Designing a minibinder against a sigma-70 family sigma factor

The target was a sigma-70 family RNA polymerase sigma factor from Myxococcota, possibly just one domain of the protein. Its binding site lay almost entirely on helices near the N-terminus, where aromatic and aliphatic side chains mixed with polar and charged ones.

Target sequence: MSEARDEELFAAWHRGDAEAGRALFRRHYDGIARFFRNKVGDDWPELCQRTFLACVEAAPTFRGEGSFRSFLFGIAYRQLRRHFEARARDRIDFGSRSVHDLDPNASVLLAAHEQQQLLLAALRRIPFELQVVLELFYWEDMRAQDCAEILEIPIGTAKSRLRRAREQLEQALSELDGSSDVLHDTRTRLDDWALQLRAQLGR

Starting binder, 78 residues: GKAPMILGFALAFAEKEDPNLSKFVEKALDLFQKYDSLSKKEQKETYDELEKEYKIFSKKFPSMKEALTLVMKILKNL

The predicted pose of the binder on its target:
């Protein structure tokens, strides 16, 4: 049916094809919604709207360097940081502060299983920058190169963050549920949970 | 241009909110696309109807107010 590339849809949208824009939105909305729902409370629909509106406003700057998806998630990442910065008294070190530290009362994504609930809670307890790279890589099925583009960091830094993020997630899971067999082989379970979460939470 | 991008965004987001809101934005898109083929009377009547609906929908769906306001601005400048 429609196998048009994102860049083709974006160009058609910019030229006047509103239906191309509708198609592009439908393709990417769930990923953007998923990106916000585990990190902000009831404000996540507003952040989704702001992200897509900011995409419209930034359209002249998109030169086709990198993928449209990376461009869109880059905007979402900046909106998310602005959201937390607007709430903070002091500058935020996103390399050391977790979402749990920044907003302990933020709404949690609803998950059907206790294992998924534990994963979501653990993700919010590791440093924000590590949580983001894990979610982009595993939930959004992005390559390390895409993560690097979104976060505006070198690819080697993105890869090293992924390693540290997995290690810290394992530690956070252990601290939250030290008596559970669910924690066995976190890497394999991350892939399985990402598939289940995409099916359940970001539809 | 910016106008088709805003209308496409507004339509897609309205679809997620409510079928009637989606129909409203579809009417706005239709006016945008067919404006020059309408008489001056038809242009004004359609715009006036949309403006009444805009006031209702922007109150009913506060999260959509910014997007709908941009839509109305586009139509007013036709």

In the starting design, binder helix 1 made most of the contacts. Its M5, F9, A12 and F13 lay against a surface that included target W13, F25, Y29, F52, L53 and V56, while binder E15 paired with target R22 and R26. Helix 2 touched target A18, and helix 4 reached target Q49 and L53. All structures and binding changes here are computational predictions, not observations. Each variant was built from, and compared with, the best design up to that point, called the incumbent.

1. G8Y, in binder helix 1, was predicted to bind worse than the starting design. The glycine had only grazed target W13, A18 and R22, and the tyrosine variant could not be placed reliably on the target. Glycine has no side chain and lets helices approach closely, so there may have been no room for a ring.

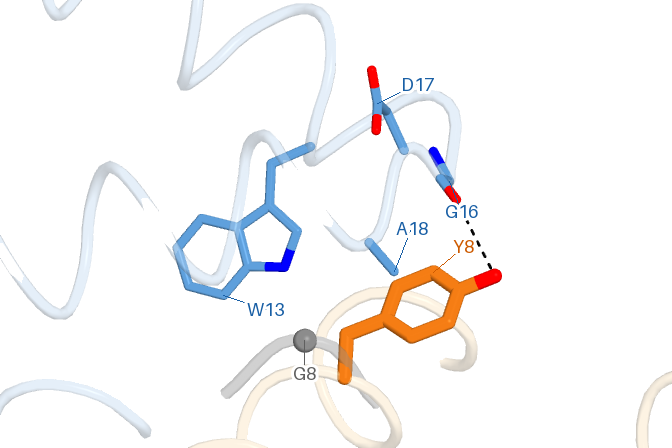
G8Y near target W13, G16, D17 and A18, with the old residue in gray, the new one in orange and target residues in blue. Each close-up shows one of several predicted models, with close polar atoms joined by dashes; the description keeps to bonds found in a majority of the models.

2. G8W, at the same position, was also computed to be unfavorable. In place of glycine's faint contacts with target W13, A18 and R22, there was no trustworthy arrangement to inspect. The two aromatic substitutions together suggested that a residue with few contacts need not have free space beside it.

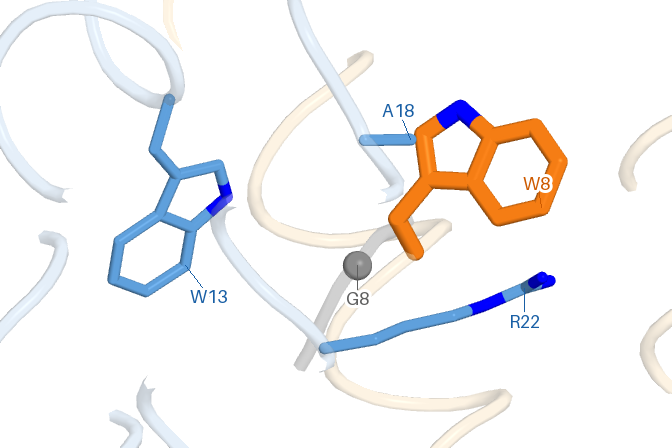
G8W with target W13, A18 and R22.

3. E26D, in helix 2, left predicted binding about the same, and the starting design remained the incumbent. Glutamate and the shorter aspartate each made only marginal contact with target R22. The negative charge was preserved, and its exact reach apparently mattered little.

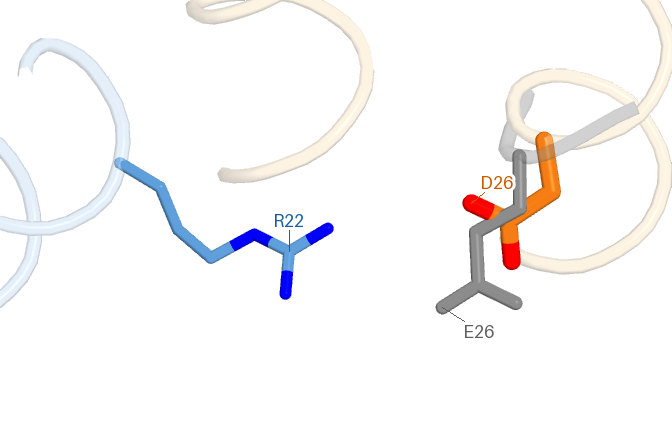
E26D beside target R22.

4. A67T, in helix 4, was predicted to bind more tightly and became the incumbent. Alanine had scarcely reached target Q49, whereas threonine formed a hydrogen bond with it. Giving the glutamine amide a hydroxyl partner plausibly explained the gain, which came even though binder G1 lost its backbone hydrogen bond with target H14 and binder M5 lost contact with target F10.

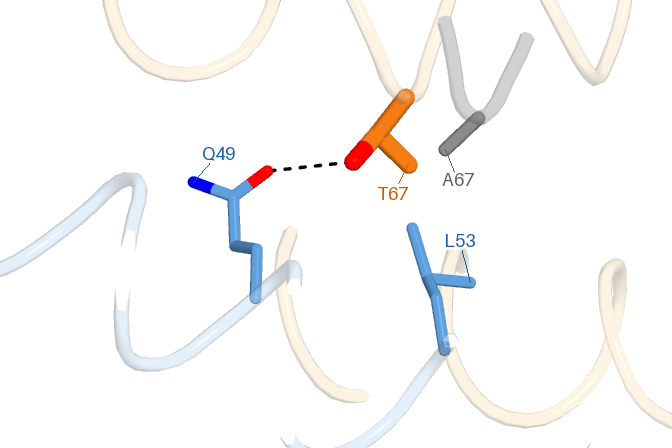
A67T with target Q49 and L53.

5. F13N, in helix 1, was predicted to bind far worse than the new incumbent. The phenylalanine had rested against target F25, Q49, F52 and L53, while the asparagine variant gave no dependable complex. A polar amide was probably a poor match for this largely hydrophobic patch, since burying it sacrifices hydrogen bonds to water.

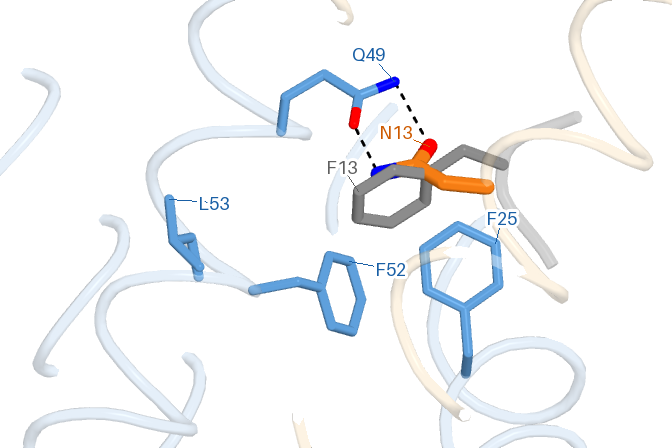
F13N with target F25, Q49, F52 and L53.

6. With F13G, the binder was predicted to bind more weakly. The side chain that had met target F25, Q49, F52 and L53 was gone, and the binder's placement became uncertain. Lost nonpolar contact and glycine's tendency to destabilize helices could both have contributed.

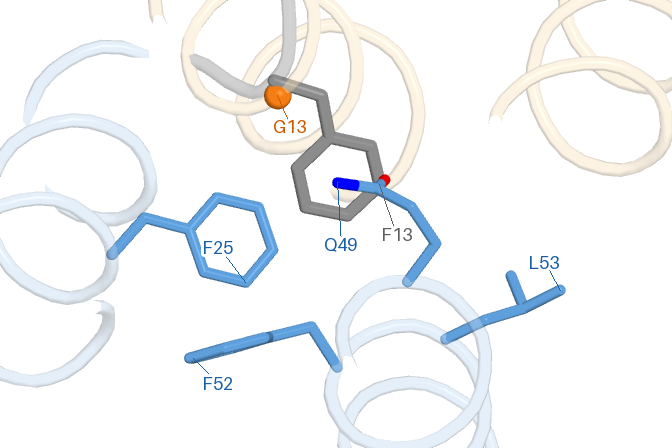
F13G with target F25, Q49, F52 and L53.

7. F9W, one turn earlier in helix 1, was computed to be unfavorable. Phenylalanine had contacted target W13, G21, F25, F52 and L53. Tryptophan kept all but L53, added target C55 and V56, and formed a hydrogen bond to the backbone of target G21; binder F13 also picked up target C48. The added contacts did not explain the result, although accommodating the larger ring may have strained the fit.

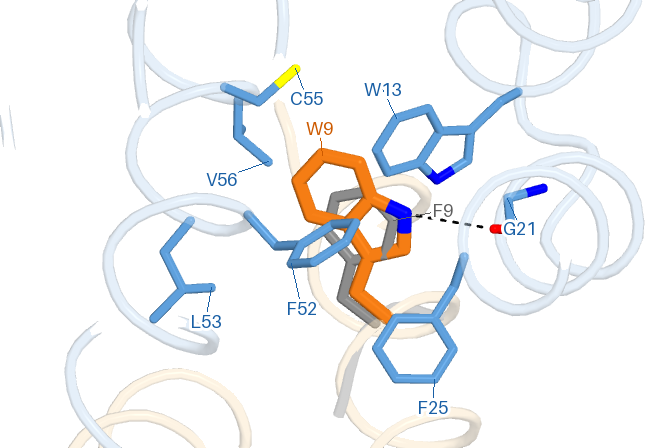
F9W among target W13, G21, F25, F52, L53, C55 and V56.

8. The charge reversal E66R, in helix 4, was predicted to bind worse. Glutamate had formed a salt bridge with target R50, despite lying near the similarly charged target E46. Arginine leaned on target L53 but brought a positive charge close to R50. Exchanging attraction for repulsion there probably outweighed both this packing and a new contact between binder F13 and target C48.

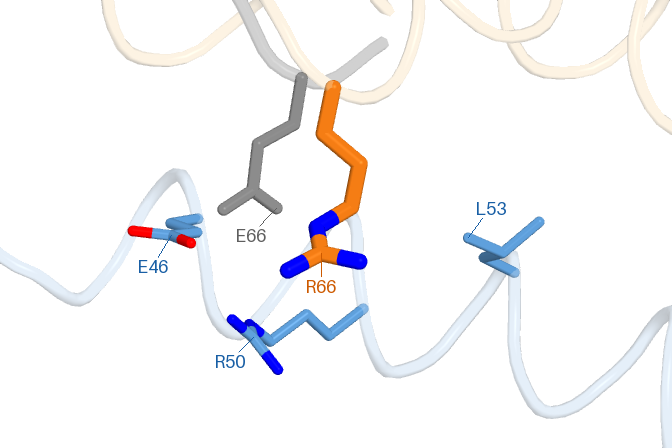
E66R with target E46, R50 and L53.

9. F9V, in helix 1, was predicted to bind better, making A67T+F9V the incumbent. Valine retained contact with target W13, F52 and L53 and gave up G21 and F25. Elsewhere, binder F13 gained target C48, binder P4 lost target G16, and binder L11 and A12 lost target R22. Taken with the tryptophan result, this suggested that a compact hydrophobic side chain fitted here more comfortably than a ring, even with fewer contacts.

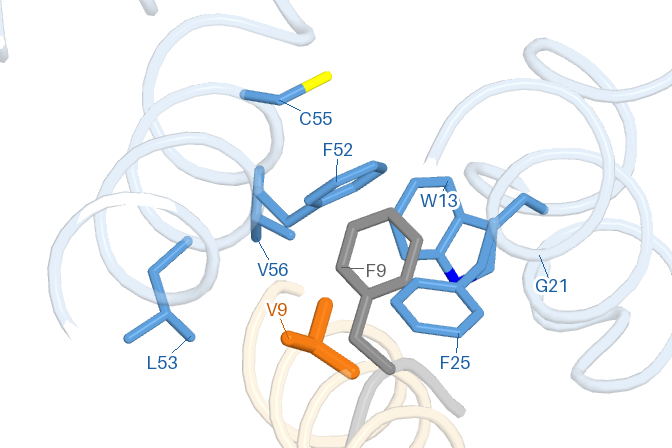
F9V among target W13, G21, F25, F52, L53, C55 and V56.

10. S22L, in helix 2, was computed to be roughly neutral and was not kept. Neither serine nor leucine engaged the target consistently, which probably explained the indifference. Binder P4 and L11 regained target G16 and R22, respectively, and binder E15 formed a salt bridge with target R26, all without a clear benefit.

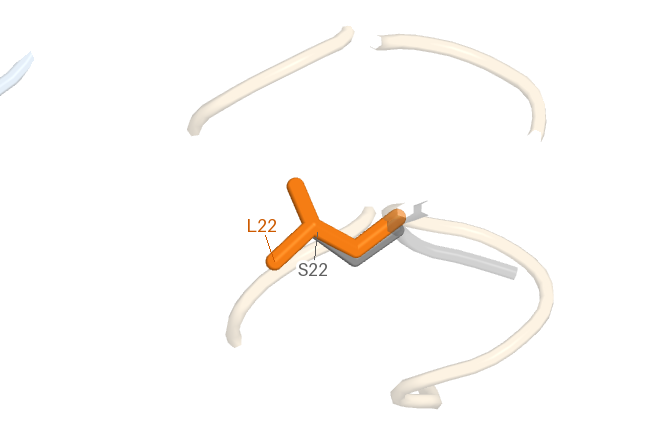
S22L on the binder, with no target residue near enough to be drawn.

11. F13H, in helix 1, was predicted to bind far more weakly. In this incumbent, phenylalanine touched target F25, Y29, C48, Q49 and F52. Histidine lost Y29 and C48 but made a hydrogen bond to the backbone of Q49. Neither that bond nor contacts gained by binder P4, M5 and L11 compensated. As with asparagine, the likely cost was placing polar atoms in hydrophobic surroundings.

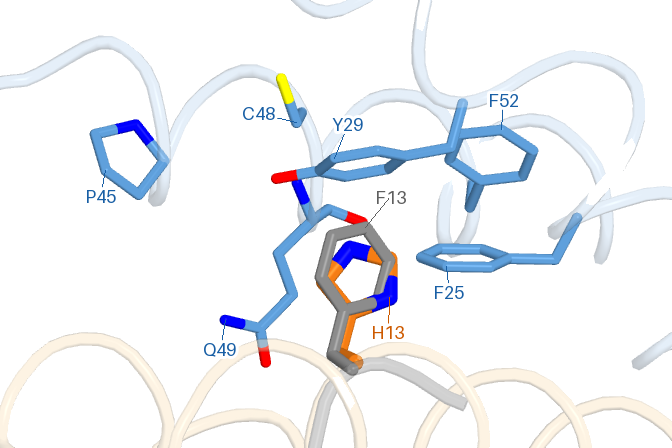
F13H with target F25, Y29, P45, C48, Q49 and F52.

12. M64G, in helix 4, was computed to be unfavorable. Both methionine and glycine merely brushed target Q49, but binder F13 lost its contacts with target F25, Y29 and C48, while binder P4, M5 and L11 gained others. The effect therefore seemed indirect: methionine may have supported the binder's fold and helped position helix 1.

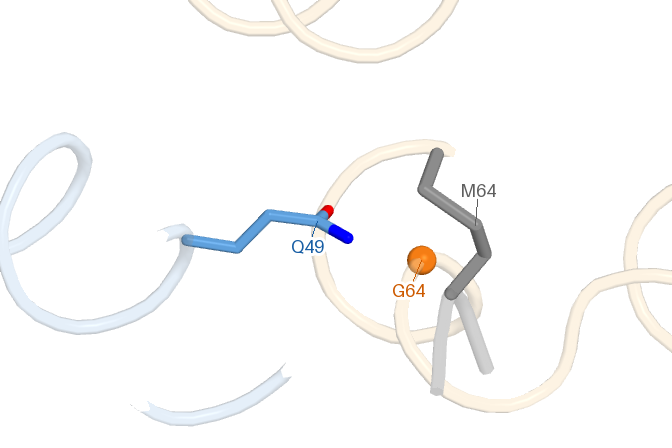
M64G near target Q49.

13. S63F, also in helix 4, was predicted to bind about as well as the incumbent and was not carried forward. The hydrogen bond to target Q49 came from the binder backbone and survived the substitution. The ring added contact with target P45, and binder G1, P4 and L11 gained contacts too, yet this side chain appeared to matter little.

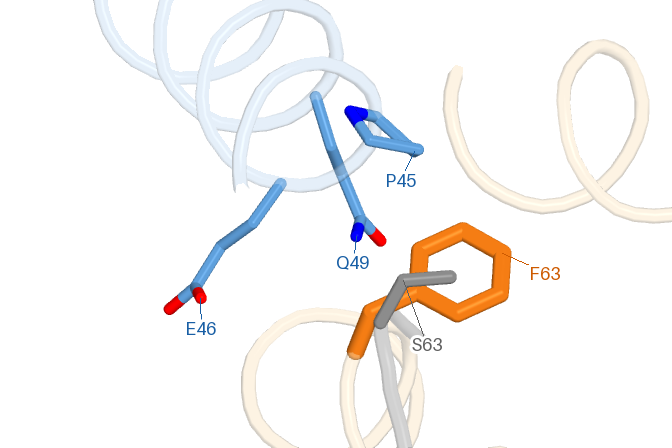
S63F with target P45, E46 and Q49.

14. M5T, early in helix 1, was predicted to bind worse. Methionine had stretched across target F10, W13, H14 and V56. Threonine made a hydrogen bond to the backbone of W13 but packed against only W13 and V56, and binder V9 lost target F52. A short polar side chain apparently could not replace methionine's long, flexible hydrophobic reach.

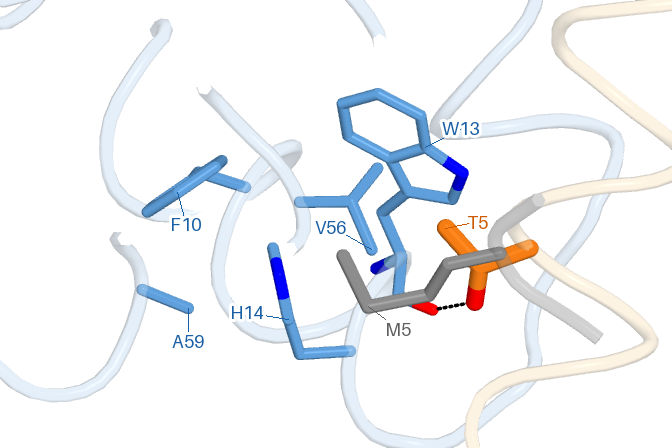
M5T with target F10, W13, H14, V56 and A59.

15. F13V, in helix 1, was predicted to bind far more tightly and became the incumbent. Valine kept target Y29, Q49 and F52 while releasing F25 and C48. Binder P4 and I6 gained contacts with target G16 and V56, respectively, and binder M5 gained a backbone hydrogen bond to target W13; binder V9 lost target W13 and binder K16 lost target F25. Unlike asparagine, histidine or glycine, valine reduced bulk while still offering a hydrophobic side chain, which may have let the whole helix settle better.

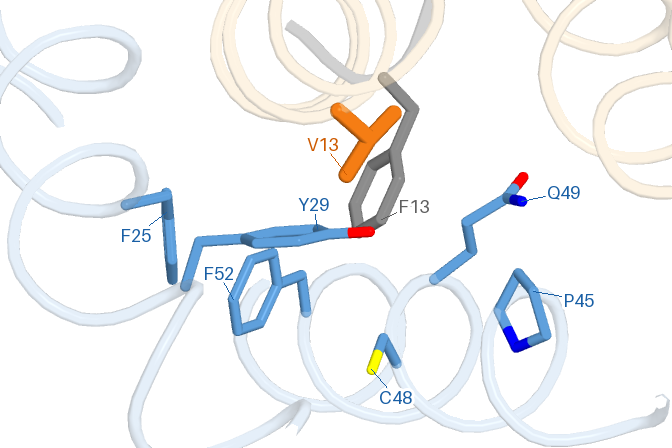
F13V with target F25, Y29, P45, C48, Q49 and F52.

The best design overall was A67T+F9V+F13V. It was predicted to bind far better than the starting design, and its interface was modelled with confidence.

Final binder: GKAPMILGVALAVAEKEDPNLSKFVEKALDLFQKYDSLSKKEQKETYDELEKEYKIFSKKFPSMKETLTLVMKILKNL

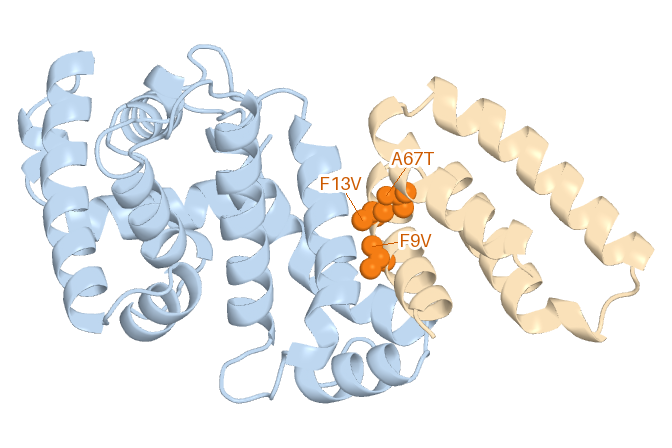
The final complex, with the target in pale blue, the binder in pale orange and the side chains changed by A67T+F9V+F13V as orange spheres.

The predictions favored a binder whose helix 1 carried the interface with hydrophobic side chains of suitable size. Binder position 5 did better with methionine than threonine, reaching target W13, H14 and V56. Positions 9 and 13 did best with valine, the first against target F25, F52 and L53 and the second against target Y29, Q49 and F52. Position 8 did better as glycine than as either aromatic tried.

Around this core, the predictions favored polar partners on helix 4: threonine at binder position 67 for target Q49, and glutamate at 66 for target R50. The final model also paired binder E15 with target R22 and R26, binder K2 with target E57, and binder K16 with target D30, although no variant tested these positions. The substitutions tried at binder positions 22, 26 and 63 made little difference.

The choices to avoid, by these predictions, were large rings at binder position 8, tryptophan at 9, polar residues or glycine at 13, a short polar residue at 5, glycine at 64 and a positive charge at 66. Matching size and polarity to the site was a better guide than adding contacts.